# Side-chain edits in a minibinder against a protein tyrosine phosphatase

The target was a protein tyrosine phosphatase, an enzyme that removes phosphate from phosphotyrosine. Its site consisted mostly of loops, with an acidic stretch beside a patch of aromatic residues and prolines.

Target sequence: MYSVMFVCHGNICRSPMAEFIFRDAVKKAGRTGEFFVASSAVSDEEIFGGVGNPVYPPARAVLKAHGISCEGKRAALLRFSDAEKYDLFACMDESNLRSAKRILGAAGAEKCKKLLSFAGGGDVSDPWYTRDFERAYEDICRGIEGLLKTL

Starting sequence of the 92-residue minibinder: MSVREEIQELFREVLRFAKEFLRRNGGSKEEWRDYAKLERKLRFMEKNGVSEMHARFLLAQYKRFLENLARRFPGNPEIDELIRKAQEILNR

Computed backbone of the complex, before any changes:
Amino acid sequence: MYSVMFVCHGNICRSPMAEFIFRDAVKKAGRTGEFFVASSAVSDEEIFGGVGNPVYPPARAVLKAHGISCEGKRAALLRFSDAEKYDLFACMDESNLRSAKRILGAAGAEKCKKLLSFAGGGDVSDPWYTRDFERAYEDICRGIEGLLKTL
Amino acid sequence: MSVREEIQELFREVLRFAKEFLRRNGGSKEEWRDYAKLERKLRFMEKNGVSEMHARFLLAQYKRFLENLARRFPGNPEIDELIRKAQEILNR
């Protein structure tokens, strides 16, 4: 079993989208039993009193428009202890990558890559600022497609 | 007043109350950290404007903060009233 953690800043937009897109893709390919997938944040910005906020409604809406449910997902914080539990930390952008490496320590840092490194490079832009959730969806799909080809 | 403006005004009310409440009652490090997150979100909203949907998303966060205070300080009528105001807007 191969374990993937998707990582972004707040775990309410990009990384939950990636988690559920990945889960859907492996299900459609008949490969569900091969993978464990989760997503988390490098910042506790979206976590209050230890309880995470739900997926941001525009991100949820884009997933739903593509037949993908993210029901029940709450923002979760990336932890040092995750380093030994996952095979890959797929980060959305350069800032997420840098922060994840710091949180996970030397051993975990070796497992950190940008998601789009599997699809020609670049960052998944933060749709919180771009307001383009469909573009984020498309970029994430490209990255996941590339990733799955290596697995 | 629009729903967005109503929400923004409630945010100001919540932050004014919470700042004084935490000062008087000895807010925990976590409570002050959560307060600071909400203050930053209001400043963002005031500077940039946000959609009604985004304002409602933020209001849910403000309500959760108040609910956490209510768990540590049960039976406080000011906290309970602010929670009620937030829920009323979210139900619309």

All structures and effects on binding described here were predicted by computation, not measured.

Initially, the binder's second helix lay against target residues D44 to G49, while its third helix met target I12, F48, N53, Y56, P57, P58 and W128. Each variant was made from the template, meaning the best design up to that point. Edits always refer to binder positions.

## 1. K37I

The K37I variant ranked worse than the template. In binder helix 2, K37 had formed a salt bridge with target D44 and hydrogen bonds to the backbone of D44 and I47. Isoleucine still rested against target E45 and F48 but could make none of these polar contacts. Binder R33 took over the backbone bonds, apparently without making up the loss.

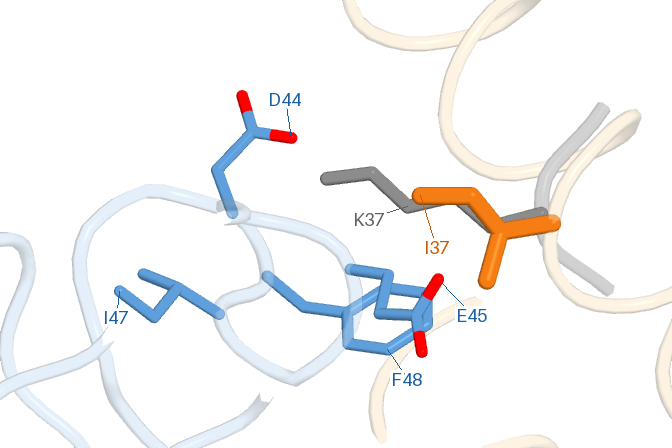
K37I beside target D44, E45, I47 and F48, with the old side chain in gray, the new one in orange and target residues in blue. Only one of the repeated predictions is pictured each time, with dashes for its possible hydrogen bonds; the description keeps to bonds found in a majority of the models.

## 2. K41E

With K41E, the design ranked far worse. This helix 2 lysine had paired with target E46 and leaned on F48, whereas the variant could not be placed reliably on the target. Repulsion between the new glutamate and the acidic loop was a likely cause.

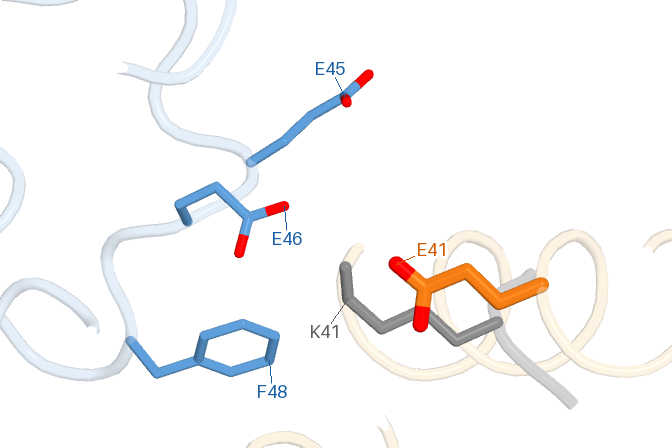
K41E near target E45, E46 and F48.

## 3. Q61V

Q61V ranked better and became the template. Glutamine at this helix 3 position had touched target F48 and N53, and valine retained the F48 contact. A compact nonpolar side chain may have suited the aromatic ring better than a flexible amide, which is costly to remove from water.

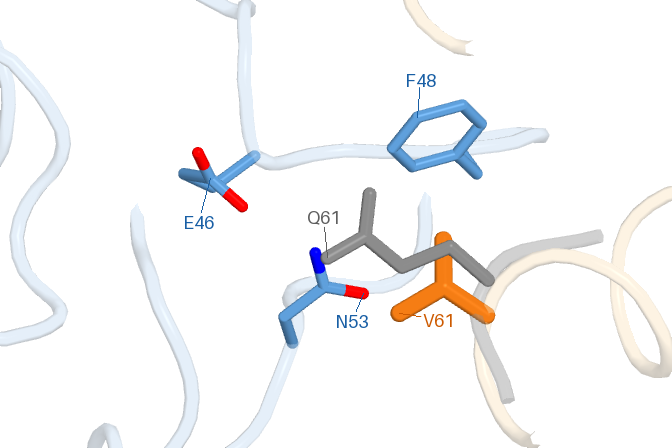
Q61V with target E46, F48 and N53.

## 4. K19R and M53I

Together, K19R and M53I ranked better, and both were carried forward. Position 19, in helix 1, had no persistent target contact with either side chain. In helix 3, isoleucine lay against target P57 and P58, as methionine had. Its stiffer shape may have fitted the proline rings better, but neither edit was tested alone.

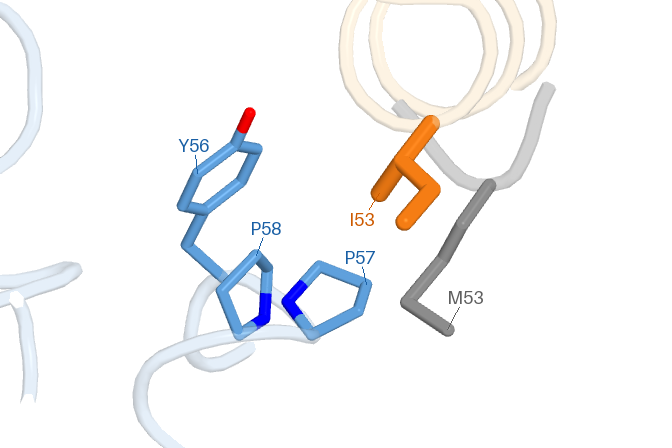
M53I beside target Y56, P57 and P58.

## 5. R64I

The R64I edit gave a worse ranking. Arginine in helix 3 had hydrogen-bonded to target N53 and the V51 backbone, despite lying near the positive charge of target R74. Isoleucine merely touched V51. Losing those bonds seemed to outweigh both the relief from repulsion and new contacts from binder V61 to target N53 and binder N68 to the target F48 backbone.

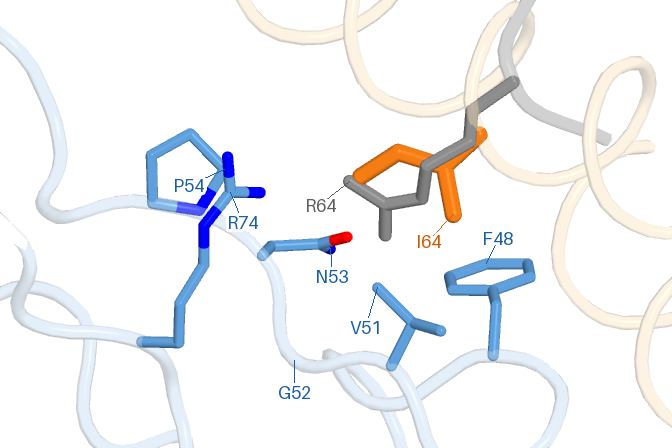
R64I among target F48, V51, N53 and R74.

## 6. R4K

R4K left the ranking essentially unchanged and was not retained. Neither side chain at this helix 1 position engaged the target consistently. Binder F44 lost contact with target Y129 at no evident cost.

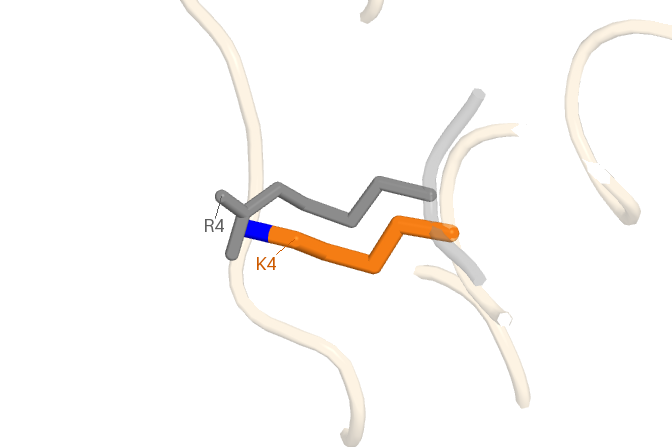
R4K, with no target residue near enough to be drawn.

## 7. V61N and R64M

Combining V61N with R64M produced a variant that ranked worse. Asparagine stayed against target F48 and added a hydrogen bond to N53. Methionine touched target F48 and V51 but lacked arginine's hydrogen bonds, and binder F57 lost contact with target P54. Either edit could have been responsible.

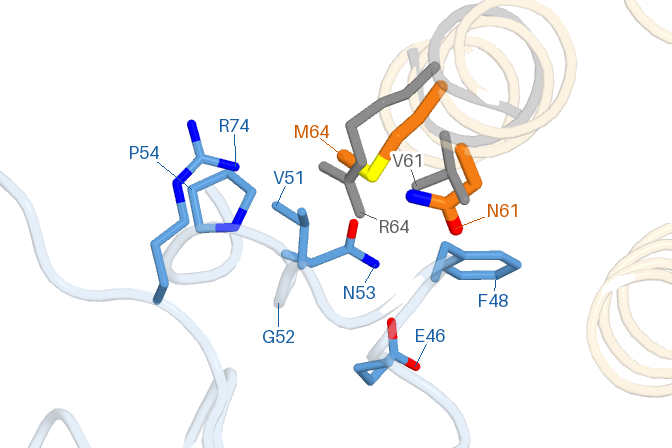
V61N and R64M with target F48, V51, N53 and R74.

## 8. L38M and V61I

The variant carrying L38M and V61I ranked worse. Methionine in helix 2 preserved leucine's contact with target F48, while isoleucine reached both F48 and N53. The contacts did not explain the decline, although crowding around the ring was possible.

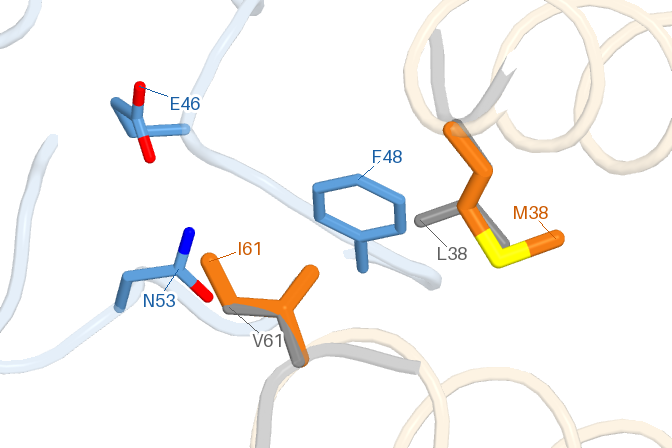
L38M and V61I near target E46, F48 and N53.

## 9. E30S and V61Q

E30S, paired with the reversion V61Q, ranked worse. In helix 2, glutamate had touched target G49 and hydrogen-bonded to the G50 backbone, and the shorter serine did neither. Glutamine met target F48 and N53 and formed a hydrogen bond with E46. Since glutamine had already ranked below valine in variant 3, the share due to E30S remained unclear.

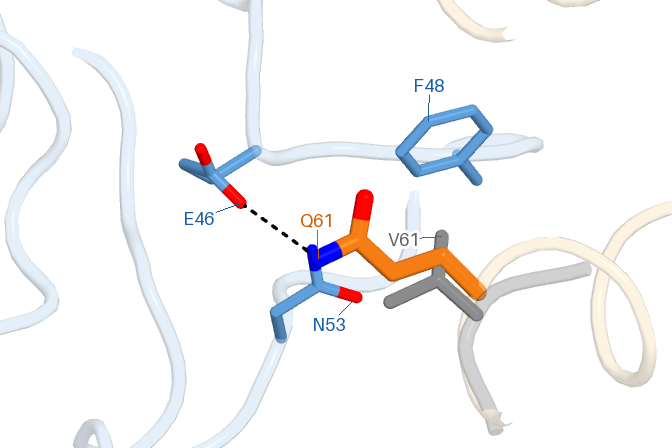
V61Q beside target E46, F48 and N53.

## 10. R64Q

On its own, R64Q ranked worse. The hydrogen bonds to target V51 and N53 disappeared, and no lasting contact replaced them. Glutamine can donate hydrogen bonds too, but it probably lacked arginine's reach and geometry.

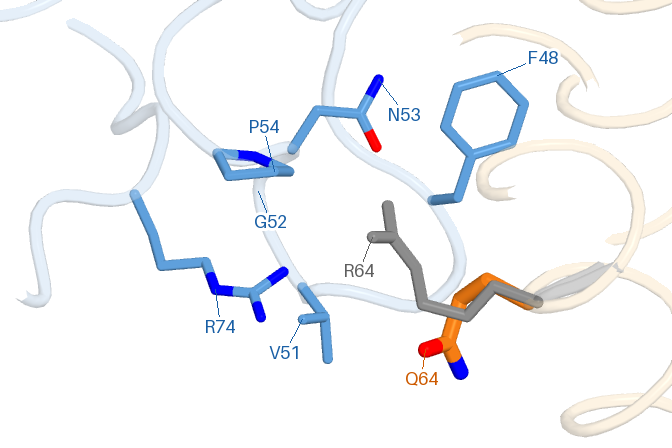
R64Q with target F48, V51, N53 and R74.

## 11. I53V and R64Q

A worse ranking followed I53V with R64Q. The smaller valine kept target P57 but lost P58, and glutamine again gave up arginine's bonds to target V51 and N53. Because R64Q alone also ranked worse, any cost of the reduced proline coverage was unresolved.

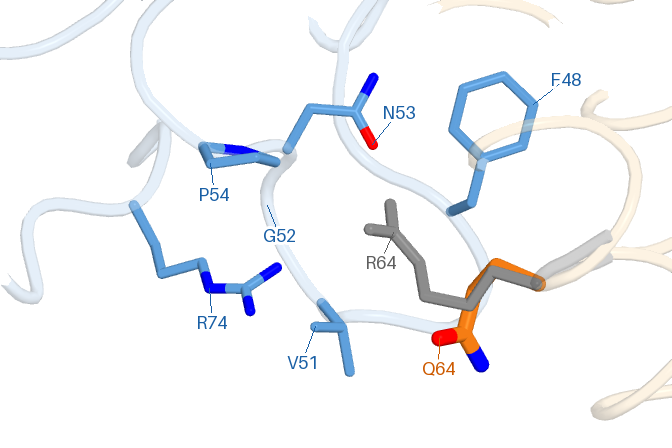
R64Q near target V51, G52, N53 and R74.

## 12. K37R and F57M

K37R with F57M ranked far worse, and no dependable model of the complex emerged. In the template, binder K37 had gripped the acidic loop, while F57 in helix 3 had nestled among target I12, P54, Y56, P57 and W128. Altering the charged group, removing the aromatic ring, or both could have disrupted the fit.

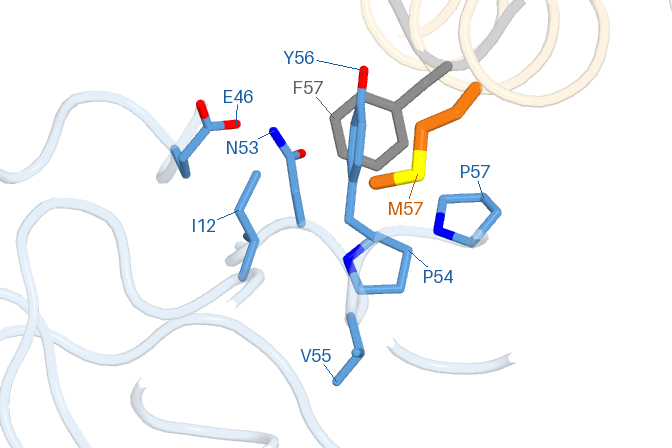
F57M among target I12, P54, Y56 and P57.

## 13. V61Q and R64Q

With V61Q and R64Q together, the design ranked worse. Binder Q61 hydrogen-bonded to target E46 and touched F48 and N53, while binder Q64 rested on target V51 without arginine's hydrogen bonds. Binder E30 also lost its packing against target G49. The result agreed with the single-edit comparisons at both positions.

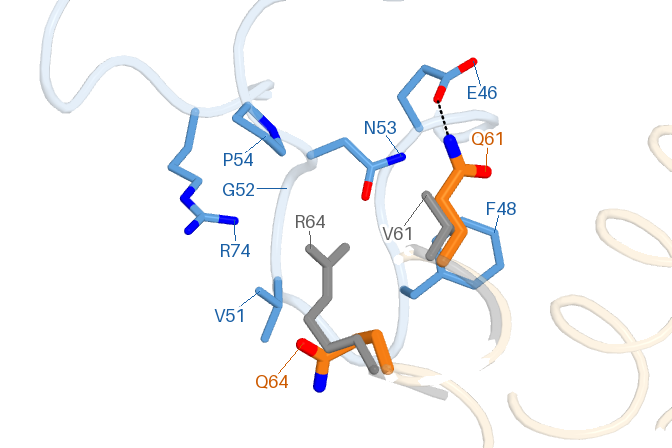
V61Q and R64Q with target E46, F48, V51 and N53.

## 14. K29R and M45E

The pair K29R and M45E ranked better and entered the template. Neither helix 2 position held a consistent target contact before or after. Binder K37 stopped packing against target D44 but kept its polar bonds there. These contacts did not account for the gain, and neither edit could be credited separately.

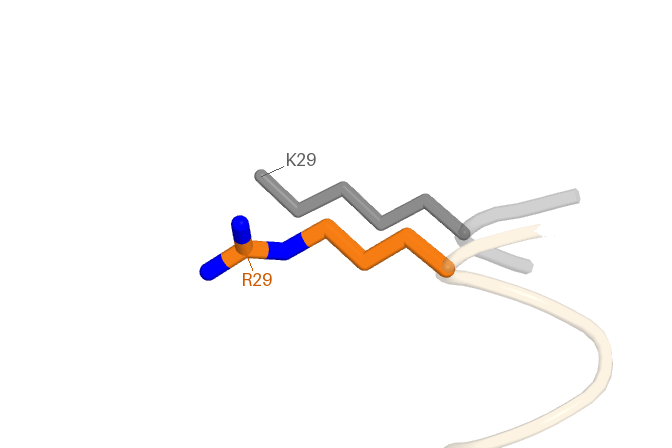
K29R, with no target residue close enough to appear.

## 15. R40K and V61R

Introducing R40K and V61R made the ranking far worse. In helix 2, R40 had only grazed target E45, and lysine made no sustained contact. Arginine at position 61 left target F48, retained N53, reached W128 and formed a salt bridge with E46. Among other shifts, binder K41 gained a salt bridge to target E45 but lost F48, and binder I53 lost target P57. The added charge pairs apparently did not compensate for disturbed nonpolar packing, although the edits were not separated.

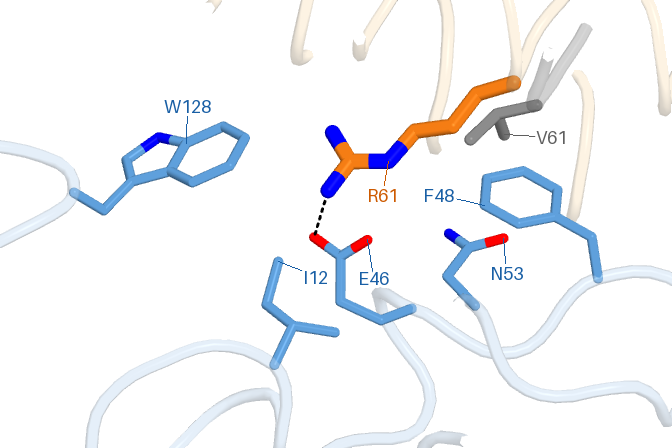
V61R among target I12, E46, F48, N53 and W128.

## 16. K37R

K37R alone ranked far worse. Arginine preserved the salt bridge and backbone bond to target D44, along with packing against E45 and F48, but missed the I47 backbone. Binder F57 also lost target P54. Charge alone therefore seemed insufficient, and lysine's compact ammonium group may have fitted the loop in a way the broad guanidinium could not.

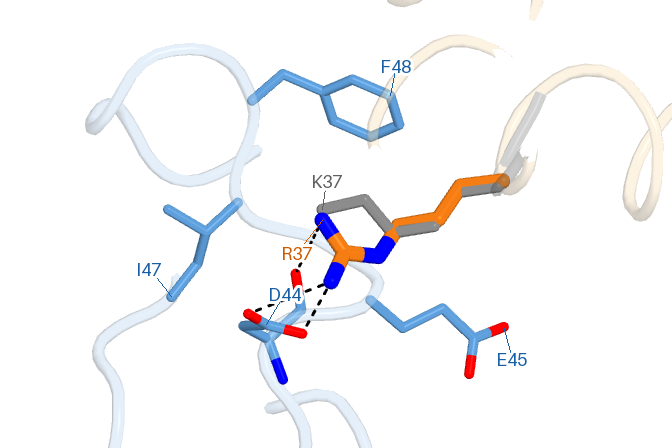
K37R beside target D44, E45, I47 and F48.

## 17. D34L and K37H

The variant with D34L and K37H ranked far worse, and its placement on the target was uncertain. In helix 2, D34 had touched target F48 and hydrogen-bonded to the G49 backbone, a bond that a leucine side chain cannot make. Histidine, shorter than lysine and usually neutral, was probably a poor partner for target D44. The separate effects remained unknown.

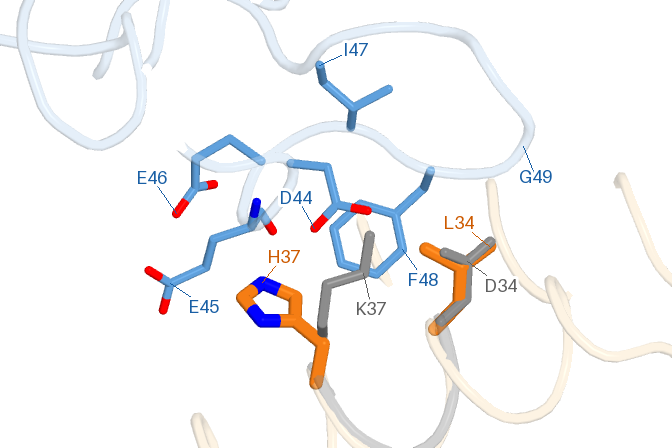
D34L and K37H, laid onto the template's pose, with target D44, E45, I47, F48 and G49.

## 18. K41V and H54V

K41V combined with H54V ranked worse. Valine at position 41 gave up the salt bridge to target E46 and the contact with F48. At position 54, in helix 3, valine touched target Y56 and P58 but lost histidine's hydrogen bond to Y56 and its contact with W128. Neighboring contacts also shifted, with binder F44 reaching target W128 and binder F57 leaving target I12. Lost polar bonds at either edited position could have contributed.

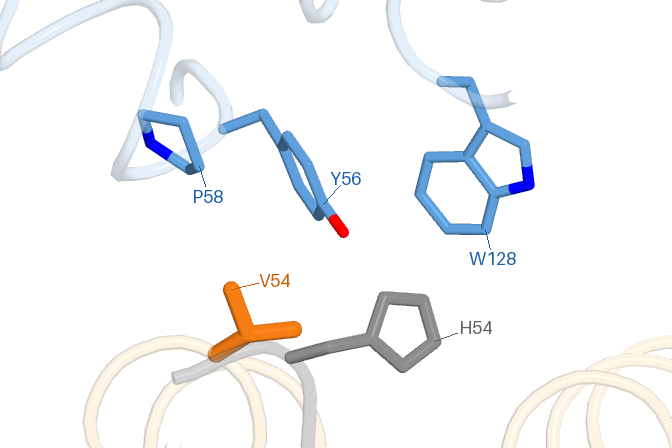
H54V near target Y56, P58 and W128.

## The best design and what the target favors

Variant 14 was the best overall, carrying K19R, K29R, M45E, M53I and Q61V. It ranked far better than the starting design, and its interface was predicted with confidence.

Final sequence: MSVREEIQELFREVLRFAREFLRRNGGSREEWRDYAKLERKLRFEEKNGVSEIHARFLLAVYKRFLENLARRFPGNPEIDELIRKAQEILNR

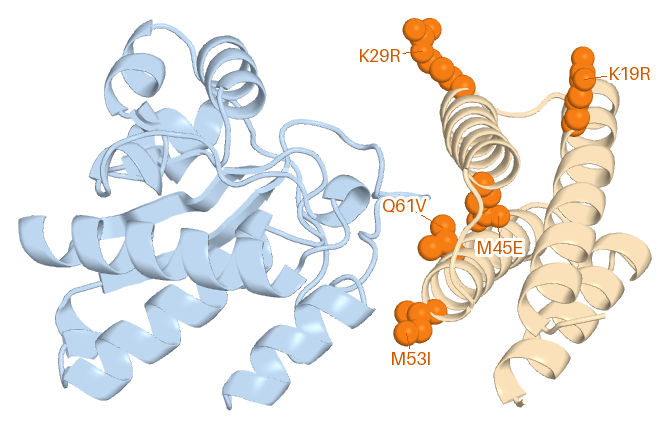
The whole final complex, with the target in pale blue, the binder in pale orange and side chains that differ from the start as orange spheres.

Against the acidic loop, the predictions favored lysines at binder positions 37 and 41, the first engaging target D44 and the loop backbone, the second pairing with target E46. Binder E30, R33, D34 and L38 supported this face, and binder F44 met target Y129, but none was varied alone.

Along helix 3, the predictions favored a small nonpolar valine at position 61 against target F48, and arginine at position 64 to hydrogen-bond with target V51 and N53. Binder I53, H54 and F57 covered the proline and aromatic patch with branched or ring-shaped side chains, although the evidence for them came only from paired edits.

The predictions disfavored a negative charge at position 41, replacing K37 even with arginine, and shortening R64. No variant with a side chain larger than valine at position 61 improved on the template, even when it added a hydrogen bond or salt bridge.